# Substitutions in a nanobody designed against a Thalassospira response regulator

Target, a Thalassospira response regulator (possibly one domain of it): MGGGDGRYPPSPHGIFAYGKDAGHRRAPNRDHQVDIDTSDVPDTVDEAPYHTPDMANVLGIPDNQVTPAVEQAIGRLMVRINGLNENLSDLKQRQAHLARNEGRDPFTGAISRPAFLQILENEMSLVGRDRTSRMLLMCELANLDEILQRHGQDCKEGLFNYVRRIMADFIMSPHHLGYLGCNDFAALMYNVDEEDVWQRVDAVTRWLDQHPFIHNDQPISVVPVFGLHHAQSGDTSTSALNAADAALRAHKEMYLAQLARIPHGI

Starting nanobody, numbered sequentially rather than by an antibody scheme: QVQLVESGGGLVQPGGRLRLSCAASGFTFSLAPMQWYRQSPGTERELVAAIGMRGTITDYGDSVKGRFTISRDNAKTTVYLEMNSLKPEDTATYYCSADYDGREYWGRGTQVTVSS

Folding the sequences together gives this model.
Amino acid sequence: MGGGDGRYPPSPHGIFAYGKDAGHRRAPNRDHQVDIDTSDVPDTVDEAPYHTPDMANVLGIPDNQVTPAVEQAIGRLMVRINGLNENLSDLKQRQAHLARNEGRDPFTGAISRPAFLQILENEMSLVGRDRTSRMLLMCELANLDEILQRHGQDCKEGLFNYVRRIMADFIMSPHHLGYLGCNDFAALMYNVDEEDVWQRVDAVTRWLDQHPFIHNDQPISVVPVFGLHHAQSGDTSTSALNAADAALRAHKEMYLAQLARIPHGI
Amino acid sequence: QVQLVESGGGLVQPGGRLRLSCAASGFTFSLAPMQWYRQSPGTERELVAAIGMRGTITDYGDSVKGRFTISRDNAKTTVYLEMNSLKPEDTATYYCSADYDGREYWGRGTQVTVSS
């Protein structure tokens, strides 16, 4: 029972199930009526794209009825609208921050699967619409089954926390590191080229080889395998995960083939 | 070209303290894990301490754990080793090492001698 031979490739429901969510990031529709109260609203509009005559036209107010009083009223409404938009943006950022903190996996401390998938879906929708490149890196422990068989199931939590800490150190902010369940970690990385990613992958791999995890005073050698996908325009969270998983499985097959060629003298 | 230059070695009495520095250049320092090794005459090099790219993960040799502290400053491209409660057994040449681009790079070393 080698490093997950009975679990490779992942079942048809493995990564696909992880990558298939409700499929949609949606802000709730706000249909609350805005109360017009001039006492706490400045006279100016704080958003550059619109000014009072443009909004009068959007609201369908004839030009001959755009009096100074109408202009002031529209201006006060625009300031209140922009203030509400700033509050909404701030609350969304605070909600995203809290969701990341509450969305931590208790064993690993990485971003939980639901939180990571939400981030991934949002980011895939932006590919090709901004100037940010995005790379999805998946990581799996090729010898996990062997480790658990030799050292017992009770080493798993410590082992995964150790791997997460190394991945987090080497896969730096502003990237995202998630635990997708089972034996899989994933990182979403921004504005890095492929050579930079492979340097980090090589560093993680060498660190795990040189600095084994210690459980009950026993060193445990950990062998990671990786799959990299450069996100493309038109990707969904599902298509990106499937591509990274396919690359990971190819790496794992190469590792297992290499291992099978090593003599068993020790 | 990769360059690692150790400094801060010297002679110190048992129980003393030293701080070693390793100035690095010629590679992307923030993408390289860093280590300190030491070697006494007639022995193999041994790991003293290691530090990850961001400095949030470290490892120490058993004989120095609790007494030595590795740290790094990526803005200054420098890795440090703070050595406390020094013992005669700590006498060695101390080497800075970097893992980068699939290779290990080494400094020339700095001598630490602990003797009364």
């Amino acid at each position: 029972m080698g490093g997950g031979d009975g679990r490779y490739p992942p079942s048809p429901h493995g990564i696909f199930a992880y990558g298939k969510d409700a499929g949609h990031r949606r802000a709730p529709n706000r249909d609350h009526q805005v109360d017009i109260d001039t006492s706490d609203v400045p006279d100016t509009v704080d958003e550059a794209p619109y000014h009072t005559p443009d909004m009068a036209n959007v609201l369908g107010i004839p030009d001959n009825q755009v009096t100074p009083a109408v202009e002031q009223a529209i201006g006060r409404l625009m300031v209140r609208i922009n203030g509400l938009n700033e509050n909404l943006s701030d609350l969304k950022q605070r909600q995203a921050h809290l969701a990341r903190n509450e969305g931590r996996d208790p064993f690993t401390g990485a971003i939980s699967r639901p939180a990571f998938l939400q981030i991934l879906e949002n980011e895939m929708s932006l590919v090709g619409r901004d100037r940010t490149s995005r790379m999805l890196l998946m990581c799996e422990l090729a010898n996990l089954d062997e480790i658990l068989q030799r050292h017992g199931q009770d080493c798993k939590e410590g082992l995964f926390n150790y791997v997460r800490r190394i991945m987090a150190d080497f896969i730096m902010s502003p990237h995202h590191l998630g635990y997708l369940g089972c034996n899989d970690f994933a990182a979403l990385m921004y504005n890095v080229d492929e050579e930079d990613v492979w340097q980090r992958v090589d560093a993680v791999t060498r660190w795990l080889d040189q600095h084994p995890f210690i459980h009950n005073d026993q060193p445990i050698s950990v062998v990671p395998v990786f799959g990299l996908h450069h996100a493309q325009s038109g990707d969904t969270s599902t298509s990106a995960l499937n591509a990274a998983d396919a690359a990971l499985r190819a790496h794992k097959e190469m590792y297992l083939a290499q291992l099978a060629r090593i003599p068993h003298g020790i | 070209q990769v360059q690692l230059v150790e400094s801060g070695g010297g002679l110190v009495q048992p129980g003393g303290r030293l701080r070693l520095s390793c100035a690095a250049s010629g590679f992307t320092f923030s993408l390289a894990p860093m280590q300190w090794y030491r070697q006494s005459p007639g022995t193999e090099r041994e790991l003293v301490a290691a530090i990850g790219m961001r400095g949030t993960i470290t490892d120490y040799g058993d004989s120095v754990k609790g007494r030595f502290t590795i740290s790094r400053d990526n803005a200054k491209t420098t890795v440090y080793l703070e050595m406390n409660s020094l013992k005669p057994e700590d006498t060695a040449t101390y080497y800075c090492s970097a893992d980068y681009d699939g290779r290990e790079y080494w400094g020339r070393g700095t001598q630490v001698t602990v003797s009364s």

All structures and outcomes here were computed, and none was checked by experiment.

## Mutant 1: Y100H/D101N

In the binder's CDR3, Tyr100 lay against target Gln199, and the backbone of Asp101 hydrogen-bonded to that same residue. The predicted effect was positive, and this mutant became the working design.

The pose shifted. His100 had no lasting contact, Asn101 hydrogen-bonded to Gln199, and binder Ile57 reached target Tyr162. Removing a negative charge near the target's Asp196 and Asp202 may have helped, though neither substitution was tested alone.

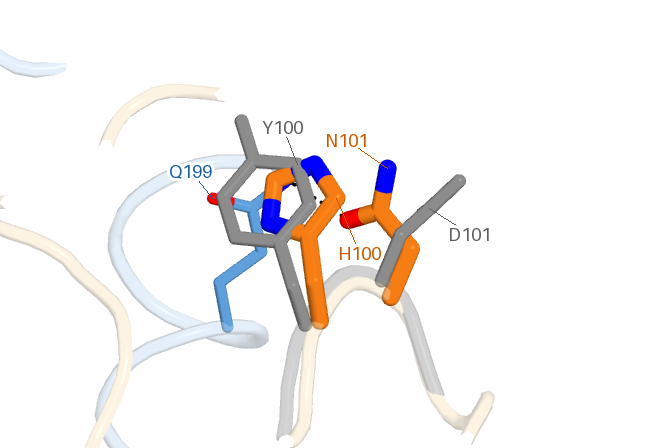
Y100H/D101N by target Gln199, with the old binder overlaid on the new pose, old side chains gray, new ones orange and target residues blue. Each close-up shows one of several predicted models, with close polar atoms joined by dashes; the description keeps to bonds found in a majority of the models.

## Mutant 2: R54K/D59S

Arg54 in CDR2 touched target Asp169 and Met172 and hydrogen-bonded to the backbone of Ala168, while its own backbone bonded to Asp169. Binder Asp59 touched and hydrogen-bonded to target His211. Together the substitutions had a negative predicted effect.

Lys54 kept everything but the Ala168 bond. Ser59 held His211 and added target Trp207, but binder Ile57 lost Tyr162. Either loss might have contributed.

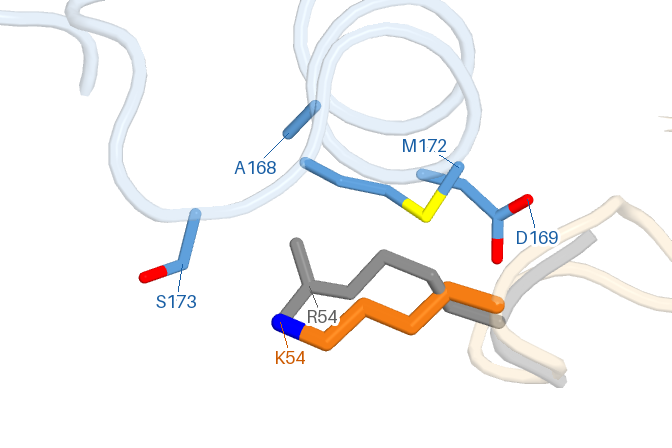
R54K beside target Ala168, Asp169 and Met172.

## Mutant 3: F27Y/R54V/D99Y

Phe27 in CDR1 had no stable contact, binder Arg54 engaged target Ala168, Asp169 and Met172, and Asp99 in CDR3 formed a salt bridge with target Arg206. The prediction was positive, and all three substitutions entered the working design.

Tyr27 stayed uninvolved and Val54 kept only Asp169, so Arg54's bond to Ala168 was evidently dispensable. Tyr99 lay across target Asp202, Ala203 and Arg206 and hydrogen-bonded to Asp202, while binder Met53 gained contact with target Arg200. The ring's broad coverage of the helix was a plausible source of the gain.

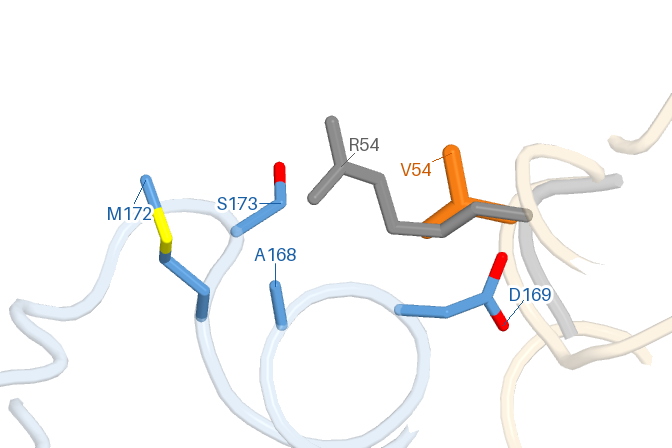
R54V beside target Ala168, Asp169 and Met172.

## Mutant 4: L31R/I57M/E104R

Leu31 in CDR1 touched target Arg200 and bonded through its backbone to Gln199. Ile57 in CDR2 nestled among target Tyr162, Arg165, Ile166, Asp169 and Trp207, and Glu104 in CDR3 formed a salt bridge with target Arg206. The predicted effect was strongly negative.

No reliable binding mode emerged. Both new arginines would have faced target arginines, suggesting charge repulsion, although Met57 could also have fitted poorly.

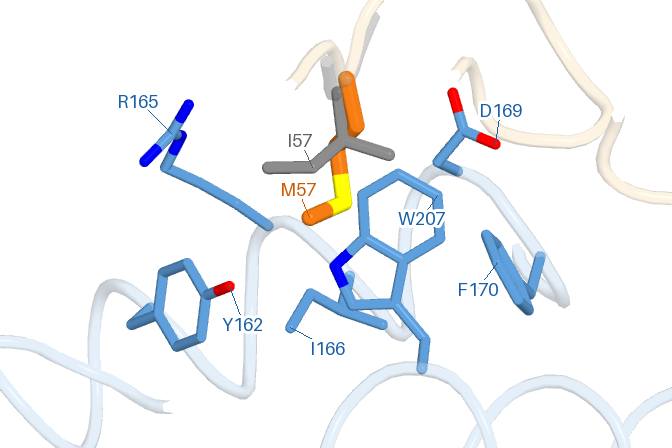
I57M overlaid on the earlier pose, among target Tyr162, Arg165, Ile166, Asp169 and Trp207.

## Mutant 5: M53I/T58M/Y99L

In CDR2, Met53 rested against target Phe170 and Arg200 with its backbone bonded to Asp169, and Thr58 grazed target Trp207. Binder Tyr99 covered target Asp202, Ala203 and Arg206. This combination was strongly negative in the prediction.

The nanobody could not be placed with confidence. Leucine could not supply the tyrosine's hydroxyl, and branched isoleucine may have lacked methionine's reach, but the causes could not be separated.

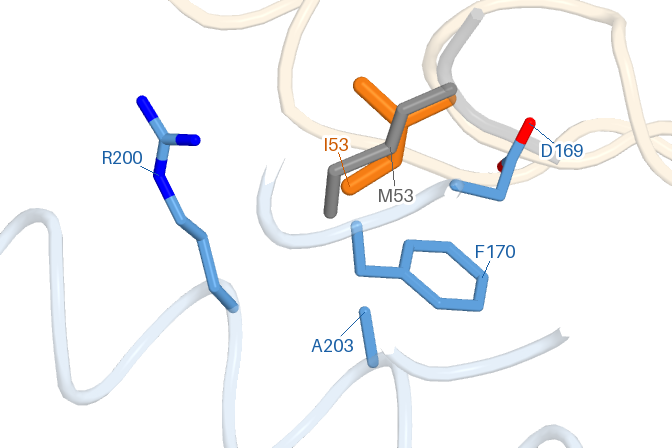
M53I near target Asp169, Phe170, Arg200 and Ala203.

## Mutant 6: I57K

Binder Ile57 filled the pocket lined by target Tyr162, Arg165, Ile166 and Trp207, also touching Asp169 and bonding to it through the backbone. Lysine alone produced a large negative predicted effect.

The docking became uncertain. Partly burying a charge in a largely nonpolar pocket beside Arg165 probably cost more than any pairing with Asp169 could repay.

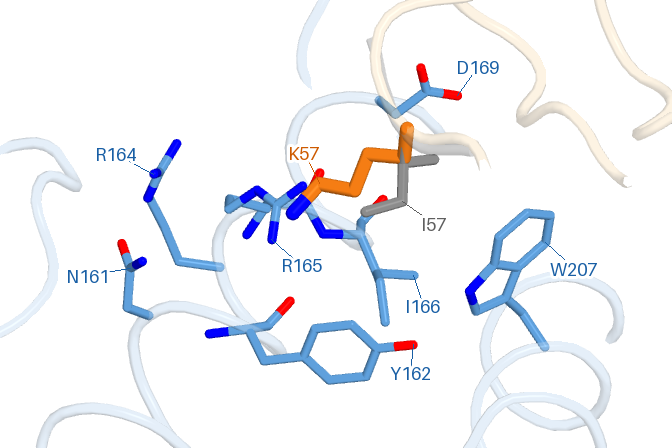
I57K overlaid on the earlier pose, near target Tyr162, Arg165, Ile166, Asp169 and Trp207.

## Mutant 7: T56H

Thr56 in CDR2 hydrogen-bonded to target Asp169 through both backbone and side chain. The predicted effect of histidine was sharply negative.

No convincing complex formed. Histidine can donate a hydrogen bond, but its bulky ring probably could not reproduce the hydroxyl's position and may have disturbed the loop around Asp169.

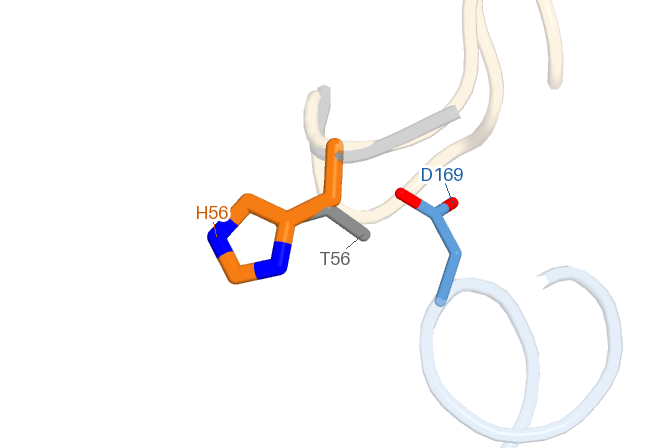
T56H overlaid on the earlier pose, beside target Asp169.

## Mutant 8: Y99D

Binder Tyr99, which hydrogen-bonded to target Asp202 and touched Ala203 and Arg206, was returned to the starting aspartate. The reversion had a negative predicted effect.

Asp99 recovered its salt bridge with Arg206 but gave up Asp202 and Ala203, and binder Met53 lost target Arg200. This isolated a contribution from Tyr99: covering the helix apparently counted for more than the ion pair.

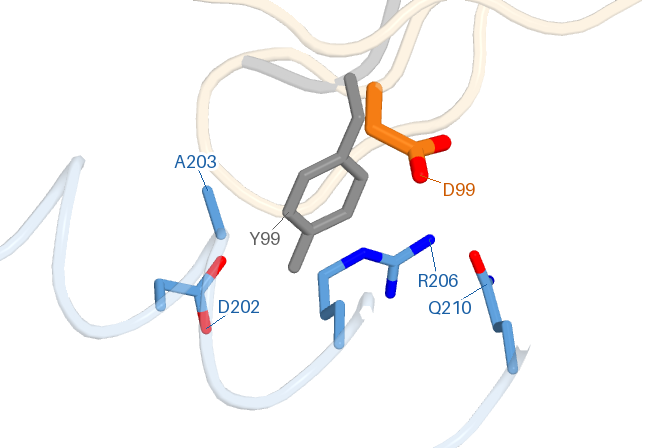
Y99D by target Asp202, Ala203, Arg206 and Gln210.

## Mutant 9: Y99V

The same binder tyrosine, spanning target Asp202, Ala203 and Arg206, became valine. Here the prediction was strongly negative.

Unlike aspartate, valine left the pose unresolved. It offered neither the ring's reach and hydroxyl nor a compensating salt bridge, which suggested that nonpolar character was not enough on this charged surface.

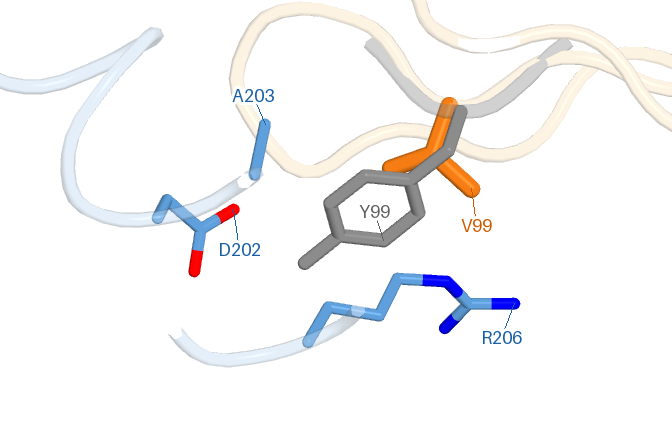
Y99V overlaid on the earlier pose, by target Asp202, Ala203 and Arg206.

## Mutant 10: H100L

His100 in CDR3 only brushed target Gln199. Leucine had a positive predicted effect and was carried into the working design.

Leu100 settled against Gln199, and the backbone of binder Tyr99 gained a hydrogen bond to that glutamine. In CDR2, Val54 picked up target Met172. Leucine probably fitted the glutamine's aliphatic stem better, helping to seat the binder as a whole.

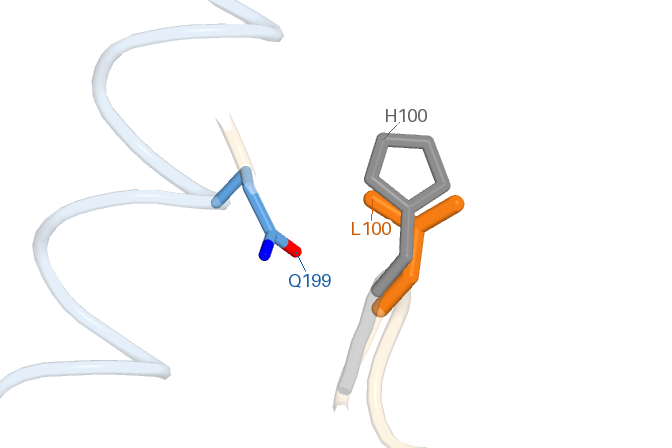
H100L beside target Gln199.

## Mutant 11: P33G/G55Q

Pro33 in CDR1 sat against target Phe170, Ala203 and Trp207, and the backbone of Gly55 in CDR2 bonded to target Asp169. The pair gave a large negative predicted effect.

No dependable pose was found. Glycine at 33 would have removed nonpolar surface and loosened the loop, while glutamine at 55 may have strained a turn that needed glycine. Either could have been responsible.

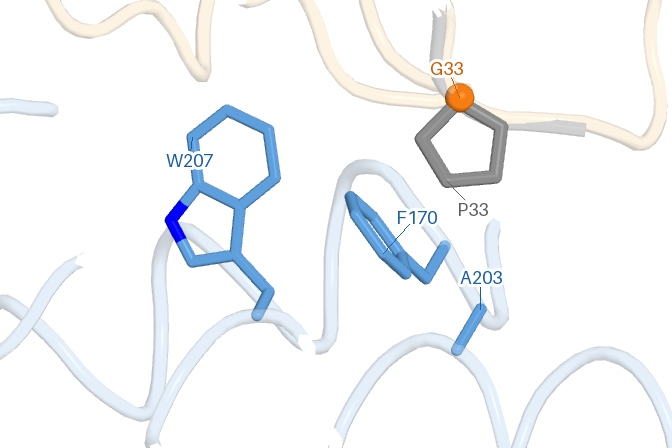
P33G overlaid on the earlier pose, by target Phe170, Ala203 and Trp207.

## Mutant 12: L31N/I57V

Binder Leu31 touched target Asp196 and Arg200, with a backbone bond to Gln199. Binder Ile57 occupied its pocket, by then including target Phe170. The predicted effect was essentially neutral, and the working design was unchanged.

Asn31 kept the backbone bond and traded nonpolar contact for a hydrogen bond to Arg200. Val57 lost target Tyr162 and Phe170 but held the rest of the pocket. Both substitutions seemed tolerable, though a gain at one might have masked a loss at the other.

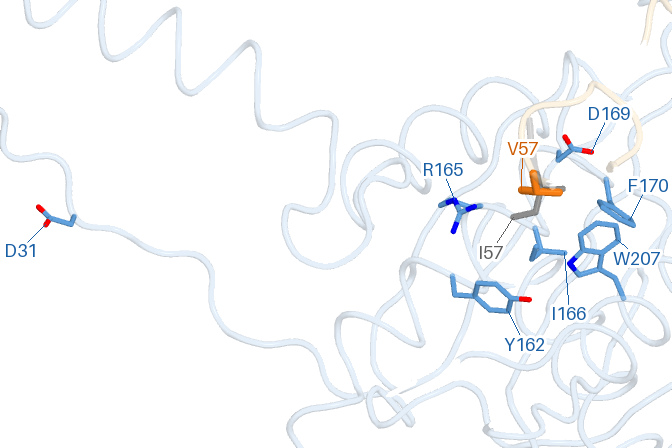
I57V among target Tyr162, Arg165, Ile166, Asp169, Phe170 and Trp207.

## Mutant 13: A50L/D59Q

In CDR2, Ala50 lay against target Trp207, and Asp59 touched and hydrogen-bonded to target His211. The prediction turned strongly negative.

The binder had no well-defined placement. Leucine may have crowded the tryptophan where only a methyl group had been, and the longer, neutral glutamine may have missed His211. Neither was examined separately.

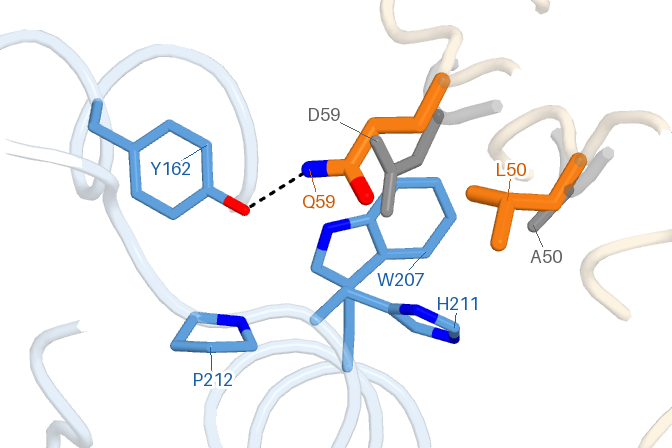
A50L/D59Q near target Tyr162, Trp207, His211 and Pro212.

## Mutant 14: G55Y/L100I

Binder Gly55 bonded through its backbone to target Asp169, and binder Leu100 leaned on target Gln199. A strongly negative effect was predicted.

The complex could not be modelled reliably. This was the second such result involving Gly55, consistent with a turn that resisted side chains. Both mutants carried another substitution, however, and isoleucine's different branching could have mattered here.

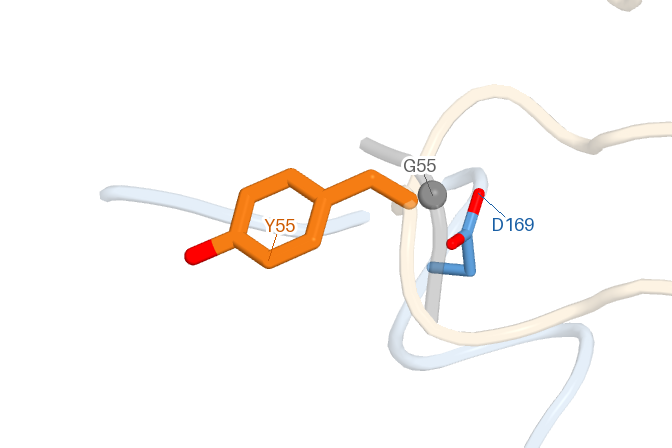
G55Y overlaid on the earlier pose, beside target Asp169.

## Mutant 15: P33T/V54I/G102R

Binder Pro33 contacted target Phe170, Ala203 and Trp207, and binder Val54 met target Asp169 and Met172. Gly102 in CDR3 skimmed target Asp202. On balance the predicted effect was neutral, so the working design stood.

The pose moved. Thr33 retained only Phe170, Ile54 matched valine's contacts, and Arg102 lay against Asp202. Binder Tyr99, Leu100 and Asn101 all lost Gln199. The new contact may have offset these losses, but the contacts did not clearly explain the even result.

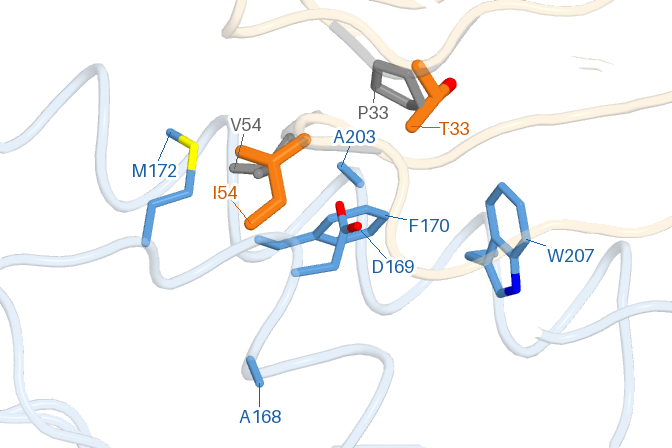
P33T/V54I near target Asp169, Phe170, Met172, Ala203 and Trp207.

## Mutant 16: Q35R/G52L/M53N

Gln35 in CDR1 lightly touched target Arg206, and Gly52 in CDR2 just reached target Asp169, Phe170 and Trp207. Binder Met53 lay against target Phe170 and Arg200, its backbone bonded to Asp169. The combined predicted effect was large and negative.

No credible pose remained. Repulsion between Arg35 and Arg206, crowding by Leu52 and loss of methionine's nonpolar surface were all possible causes.

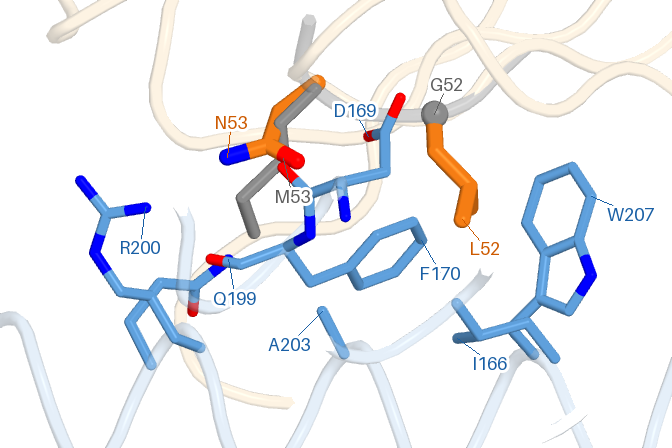
G52L/M53N overlaid on the earlier pose, near target Asp169, Phe170, Arg200 and Trp207.

## The final design

Mutant 10 was the best overall, carrying F27Y/R54V/D99Y/Y100L/D101N relative to the start. Its interface was modelled with confidence, and the total predicted effect was strongly positive.

Final sequence: QVQLVESGGGLVQPGGRLRLSCAASGYTFSLAPMQWYRQSPGTERELVAAIGMVGTITDYGDSVKGRFTISRDNAKTTVYLEMNSLKPEDTATYYCSAYLNGREYWGRGTQVTVSS

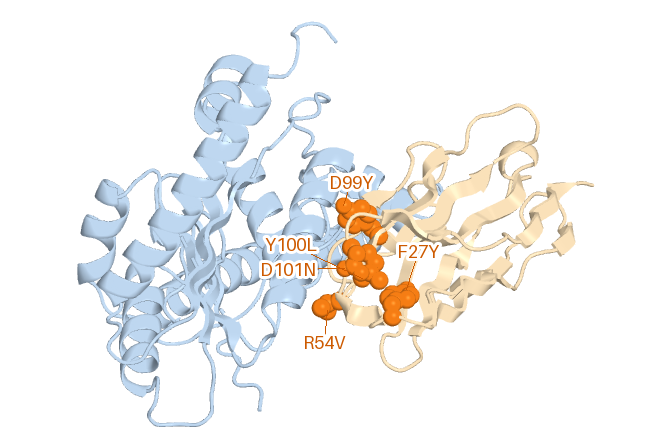
The final complex, with the target pale blue, the binder pale orange and side chains that differ from the start as orange spheres.

## What this target wants from a binder

The predictions favored a CDR2 loop wrapped around target Asp169, bonding through the backbone of binder residues 53 to 57 and the hydroxyl of Thr56. Binder position 57 suited a branched nonpolar side chain, isoleucine or perhaps valine, in the pocket by target Ile166 and Trp207. Position 54 accepted either. Binder Pro33, Ala50 and Met53 covered target Phe170 and Trp207, and binder Asp59 bonded to target His211.

On the other helix, the predictions favored binder Tyr99 across target Asp202 and Arg206, and binder Leu100 against target Gln199. The backbones of binder residues 31, 99 and 101 also held Gln199, and binder Glu104 paired with Arg206.

The clearest binder substitutions to avoid were lysine at 57, histidine at 56, and valine or, less severely, aspartate at 99. Combined substitutions argued more tentatively against enlarging Ala50, Gly52 or Gly55, replacing Met53, or placing positive charges opposite target Arg200 and Arg206.